# Minibinder substitutions against Cytophagales phosphoribosylanthranilate isomerase

The target is phosphoribosylanthranilate isomerase from Cytophagales.

Target sequence: MALRTFVKVGSITNLSDARYCAGMGADLLGFRVVPGRDNHITPKQYQEIRGWVTGPQIVAELYGMSDAAMWSGIQEDYRPDMVELSLHELSILSGEPPLPYILALAPGEQMPAGSNPAYVLIDPDDPALLKLAEKYPVLVMVQQTSLVQSLLDGGSMKGLALQGGTEDRPGLREYNELAEILEMLDTD

Starting minibinder: MTRREMKRALKEILREKRKEASKNAKDPKIRAKLDAYMAATVRNRHQPPETEEEYEAFKAELD

All structures and effects on binding described here are computed, not measured.

## A39D

The A39D variant ranks better than the starting design. Binder A39, on helix 2, has no stable contact with the target, whereas the aspartate forms a salt bridge with target R19. Elsewhere, binder R15 now packs against target E180. The gain plausibly comes from placing a negative charge beside an arginine that alanine cannot engage. This variant becomes the incumbent, the design on which the next substitutions are made.

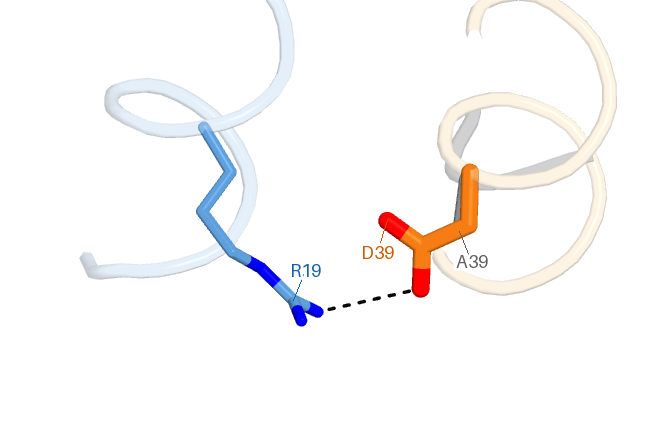
A39D beside target R19, with the old side chain in gray, the new one in orange and the target in blue. The close-ups each come from a single predicted structure, whose polar contacts are dashed; the description keeps to bonds found in a majority of the models.

## T41R and H46N

With T41R and H46N together, predicted affinity rises sharply. Both positions lie on binder helix 2. T41 rests against target Y20, while the longer R41 packs against target M24 and forms salt bridges with E183 and D186. Binder H46 hydrogen-bonds to the backbone of target G23, which N46 only grazes in this model. Binder R18 also gains a hydrogen bond to target N176 and a salt bridge to E180, while binder R31 loses its salt bridge to target D17.

An arginine that reaches two carboxylates is the likelier source of the gain, although this variant does not separate the substitutions. Both join A39D in the incumbent.

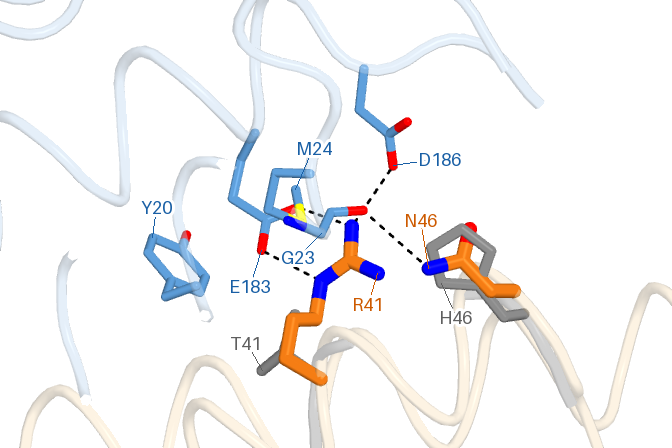
T41R and H46N with target Y20, G23, M24, E183 and D186.

## M38K

M38K is predicted to be neutral. Methionine at this helix 2 position lies against target Y20. Lysine keeps that contact and adds salt bridges to target D17 and E167, and binder K19 comes to rest against target E180. However, the binder loses the salt bridge from K11 to target E183, along with hydrogen bonds from R18 to target N176 and from R45 to the backbone of target M1. These gains and losses may cancel. The incumbent keeps M38.

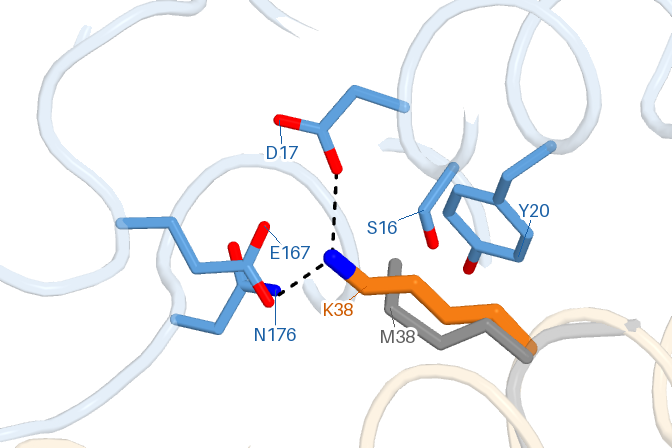
M38K among target S16, D17, Y20, E167 and N176.

## K29E

Predicted binding is essentially unchanged by K29E. Neither side chain at this helix 2 position holds a contact with the target, which probably explains why reversing the charge is tolerated. Elsewhere, binder K7 gains packing with target D188, and binder K11 loses its salt bridge to target E183. The substitution is not carried forward.

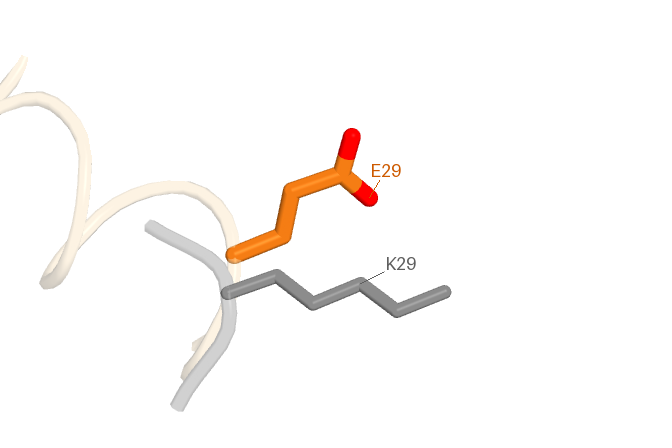
K29E, with no target residue near enough to be shown.

## A25L and D35H

The variant carrying A25L and D35H ranks far worse than the incumbent. In a binder loop, A25 only brushes target L172, and the larger leucine packs against target Y175. On helix 2, histidine hydrogen-bonds to and packs against target S16, as D35 does. The salt bridge between binder K11 and target E183 disappears, as does the hydrogen bond from binder R45 to the backbone of target M1.

The neutral M38K variant shares both losses, so the contacts do not explain a drop this large. Added bulk or the loss of negative charge could contribute. Neither substitution is kept.

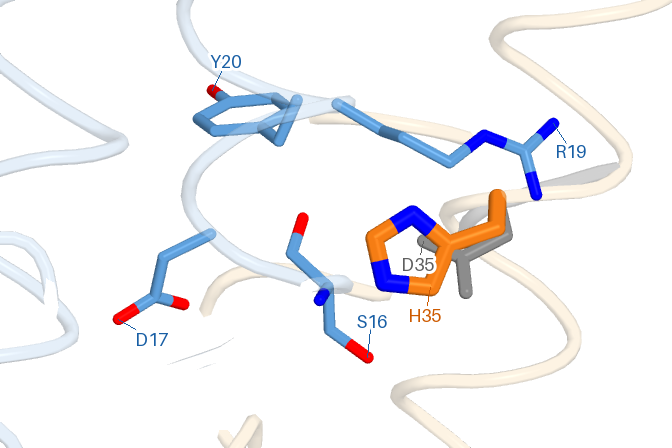
D35H near target S16, D17, R19 and Y20, with the old binder superimposed on the new pose.

## N44V and E52Q

Predicted binding is improved by N44V and E52Q. Binder position 44 is on helix 2 and position 52 on helix 3, and neither has a lasting target contact before or after. The only interface change is the loss of the salt bridge from binder K11 to target E183, so the contacts leave the gain unexplained. An indirect effect on the binder's fold or net charge is possible, since E52Q removes a negative charge from a binder that faces a largely acidic site. Both substitutions enter the incumbent.

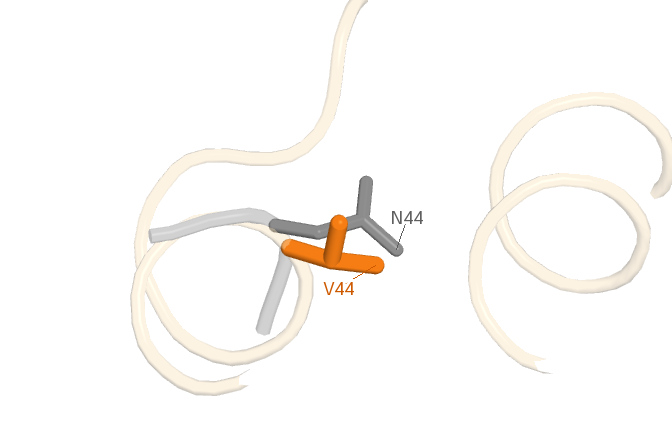
N44V, which has no target residue close enough to draw.

## R18K and D35S

R18K with D35S gives weaker predicted binding. From binder helix 1, R18 hydrogen-bonds to target N176, packs against A179 and forms a salt bridge with E180. Lysine trades these for a hydrogen bond to target Y20 and a salt bridge to E183. Serine at binder position 35 preserves the hydrogen bond to target S16 but removes a charge. Binder R41 gains packing with target Y20, while binder N46 loses the hydrogen bond it makes to the target G23 backbone in the incumbent.

Lysine's amine may be unable to span the partners that arginine's broad guanidinium group reaches, though D35S could also carry part of the cost. The incumbent stands.

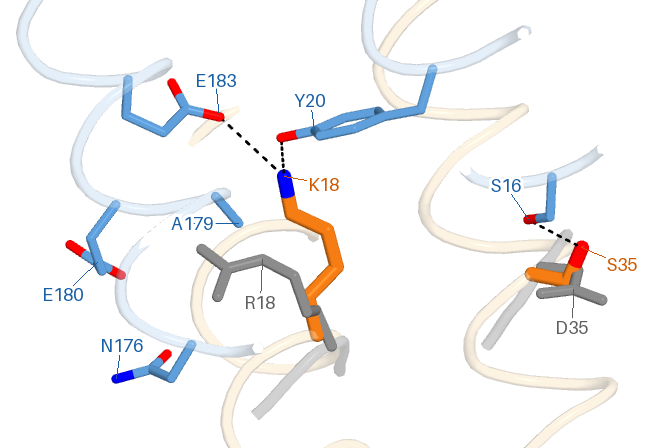
R18K and D35S with target S16, Y20, N176, A179, E180 and E183.

## K11L and N46E

Predicted affinity falls steeply when K11L and N46E are combined. Binder K11, on helix 1, forms salt bridges with target D186 and D188, and leucine finds no stable contact in their place. At binder position 46, glutamate gives up the hydrogen bond to the target G23 backbone and only skims target M1. Binder R18 gains a salt bridge to target E183, but binder L34 no longer packs against target Y175.

Each substitution removes a polar contact and makes the binder less positive, which probably suits the target's acidic C-terminal end poorly. Their separate costs are unknown, and both are discarded.

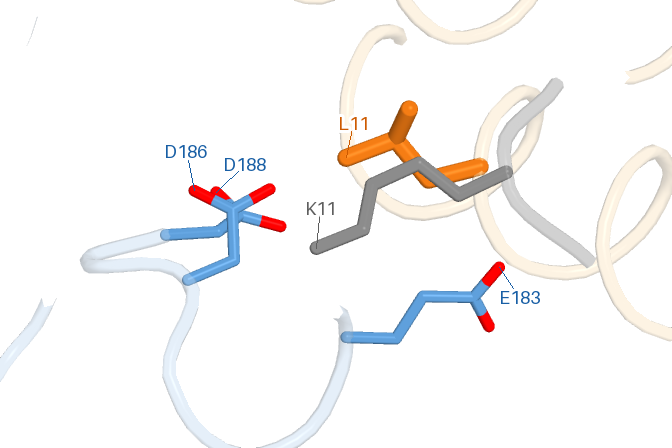
K11L beside target E183, D186 and D188.

## R41T and Q52E

R41T and Q52E, which restore two starting residues, are predicted to be strongly deleterious together. Threonine returns to target Y20 and forfeits the arginine's packing with target M24 and E183, as well as its salt bridges to E183 and D186. Binder R18 switches to target E183, leaving N176, A179 and E180. Binder position 52 has no persistent target contact with either residue.

This mirrors the large gain seen with T41R and H46N. The two variants point to R41 as an important residue, although neither changes it alone. The incumbent retains R41 and Q52.

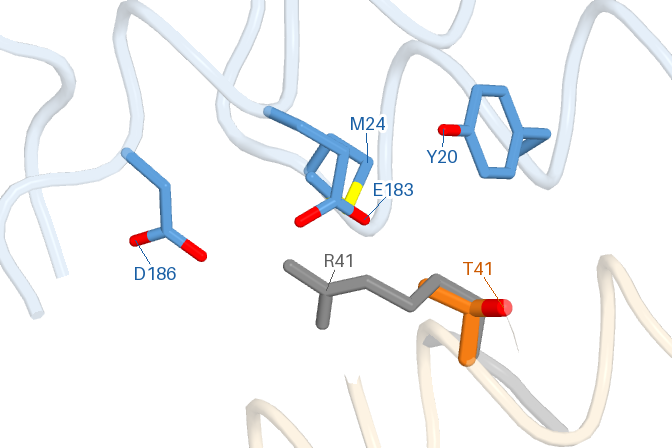
R41T with target Y20, M24, E183 and D186.

## R15H

On its own, R15H ranks far worse. Binder R15, on helix 1, packs against target E180 and forms a salt bridge with it. Histidine, which is shorter and mostly uncharged at neutral pH, makes only a hydrogen bond to that glutamate.

Neighboring contacts also change. Binder K11 loses its salt bridge to target D186, and binder R18 exchanges contacts with target N176 and A179 for Y20 and E183. The charge pair at position 15 appears to matter greatly, and R15 stays.

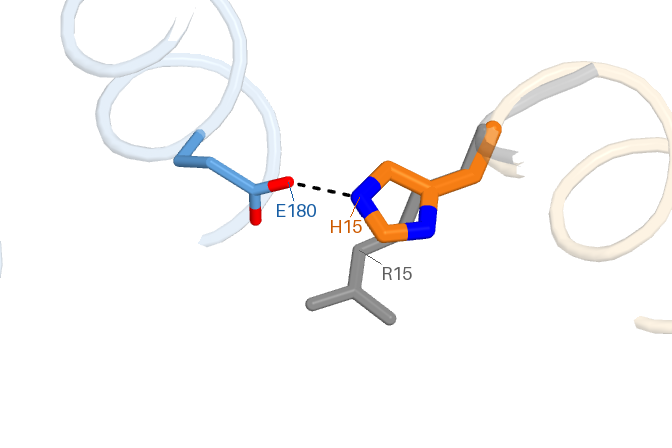
R15H next to target E180.

## K26H

The K26H variant ranks about level with the incumbent. K26 sits in the binder loop and makes only glancing contact with target L172, while histidine has no consistent partner, so there seems to be little to lose. A salt bridge appears between binder K7 and target D188, and a hydrogen bond between binder S22 and target N176, without a net predicted benefit. K26 is retained.

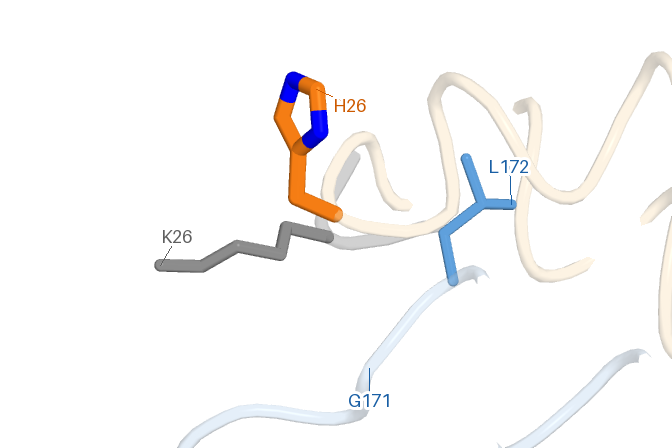
K26H near target G171 and L172.

## S22L

S22L leaves predicted affinity about where it is. Serine at this helix 1 position scarcely reaches target Y175 and N176, whereas leucine packs against both, with no other contacts changing. The extra packing may be too peripheral to add much, and the substitution is not adopted.

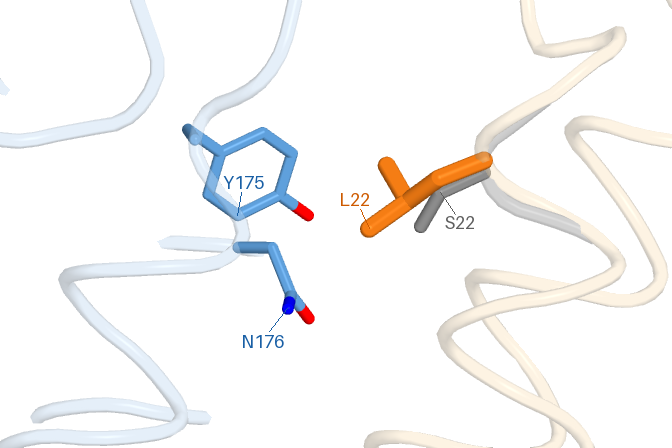
S22L beside target Y175 and N176.

## D39W

The prediction for D39W is neutral. The aspartate's salt bridge to target R19 gives way to tryptophan packing against the same residue, and binder K7 gains a salt bridge to target D188. Aromatic rings often lie favorably against arginine, which may compensate for the lost charge pair. Taken with A39D, this suggests that R19 can be usefully engaged by either kind of chemistry. The incumbent keeps D39.

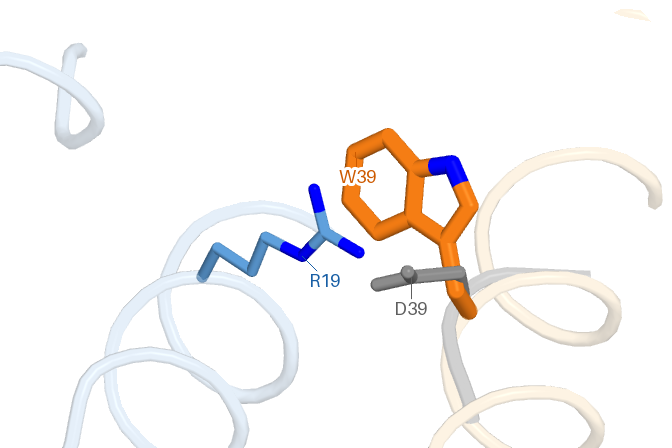
D39W next to target R19.

## R15K and N46Y

Predicted binding is reduced in the variant with R15K and N46Y. Lysine preserves the charge at binder position 15 but holds no contact with target E180 or any other target residue. Tyrosine at position 46 keeps the hydrogen bond to the target G23 backbone and adds packing there.

Binder R18 shifts from target N176 and E180 to E183, and binder R45 loses its hydrogen bond to the target M1 backbone. New contacts join binder K7 to target D188 and binder R41 to target Y20. Lysine's shorter reach is a plausible cause of the decline, but a cost from N46Y cannot be excluded. Neither is carried forward.

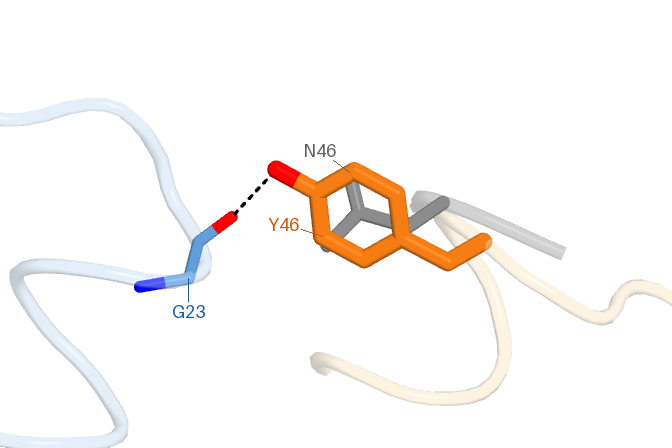
N46Y beside target G23.

## R15Y

R15Y makes predicted binding much weaker. Tyrosine still packs against target E180, but a hydrogen bond replaces the salt bridge. No other contact is lost, and binder K7 gains a salt bridge to target D188. Alongside the histidine and lysine variants, this suggests that position 15 needs both a positive charge and the geometry to bring it to E180. The incumbent is unchanged.

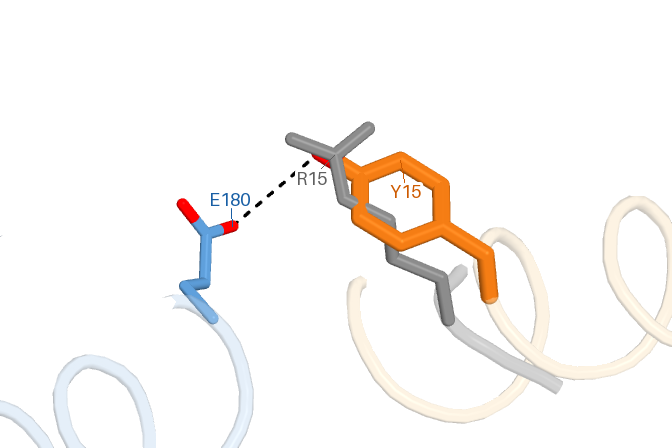
R15Y with target E180.

## L34F and R41W

Pairing L34F with R41W produces a variant that ranks far worse. On binder helix 2, L34 packs against target Y175, while phenylalanine lies against N176 instead. Tryptophan at position 41 preserves the packing with target M24 and E183, but offers only a hydrogen bond to D186 in place of the salt bridges to E183 and D186.

Binder R15 moves its salt bridge from target E180 to E183, which binder R18 also engages, and binder K19 pairs with E180. Binder D35 loses its hydrogen bond to target S16. The result fits a need for charge as well as packing at position 41, though L34F may share responsibility. Both substitutions are dropped.

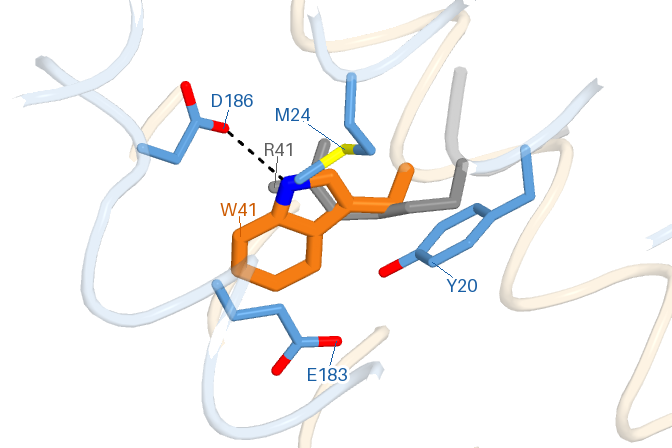
R41W among target Y20, M24, E183 and D186.

## R18T and R45F

With R18T and R45F, predicted affinity falls by a large margin. In the incumbent, binder R18 engages target N176, A179 and E180. Binder R45, on helix 2, hydrogen-bonds to the backbone of target M1, G23 and M24, packs against both methionines and forms a salt bridge with D186.

The variant cannot be placed reliably on the target, so its contacts are unknown. Threonine is short and uncharged, and the phenylalanine side chain cannot donate hydrogen bonds, so either could plausibly undo the arginine's interactions. Both arginines remain.

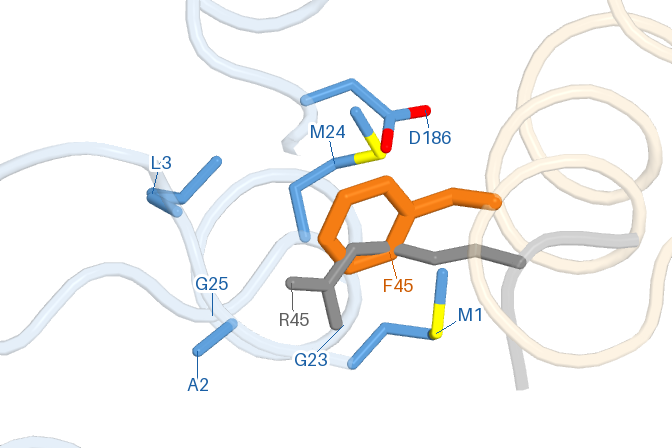
R45F in an uncertain pose, with target M1, A2, L3, G23, M24, G25 and D186.

## K26R

K26R has no appreciable effect on predicted binding. Where lysine lightly touches target L172, arginine packs against target P170, and binder S22 gains a hydrogen bond to target N176. As with K26H, this loop position seems to contribute little. The substitution is not kept.

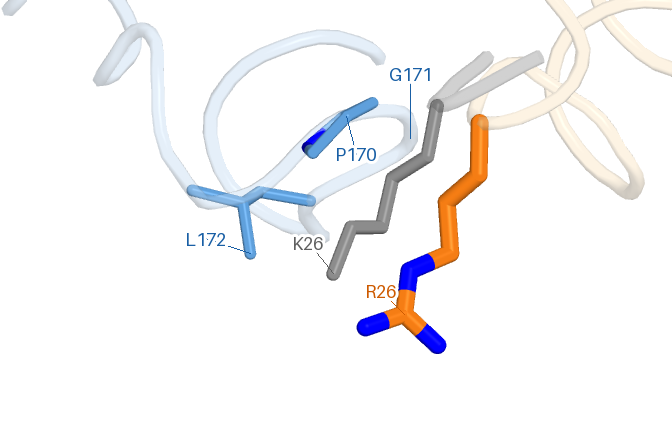
K26R near target P170, G171 and L172.

## A39D, T41R, N44V, H46N and E52Q together

The best design overall is the incumbent carrying these five substitutions. It ranks far better than the starting design, and its interface is predicted with confidence.

Final minibinder: MTRREMKRALKEILREKRKEASKNAKDPKIRAKLDAYMDARVRVRNQPPETQEEYEAFKAELD

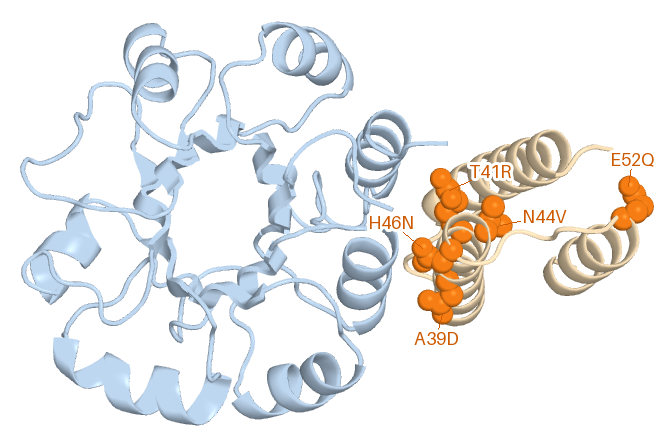
The whole final complex, with the target in pale blue, the binder in pale orange and the side chains that differ from the start as orange spheres.

## What the predictions favor against this target

Above all, the predictions favor long, positively charged binder side chains facing target E180, E183, D186 and D188. The evidence is clearest for binder R15, where single substitutions to histidine or tyrosine greatly reduce predicted binding. Binder K11, R18, R41 and R45 complete this network, with R45 also gripping the target backbone, though their support comes from contacts and paired substitutions.

Along helix 2, the favored design has hydrophobic L34 against target Y175, and M38 and V42 against target Y20. Binder D35 and N46 supply hydrogen bonds to target S16 and the G23 backbone, respectively. Lysine is tolerated at position 38, and aspartate and tryptophan serve about equally at position 39, opposite target R19. V44 and Q52 are favored as a pair, for reasons the contacts do not reveal.

The predictions argue against replacing the network's basic residues with uncharged ones, even when packing or a hydrogen bond survives. Variants containing lysine at position 15 or 18 also rank worse, and the pair A25L and D35H ranks far worse. The substitutions tried at binder positions 22, 26 and 29 leave predicted affinity about the same, even where they add contacts.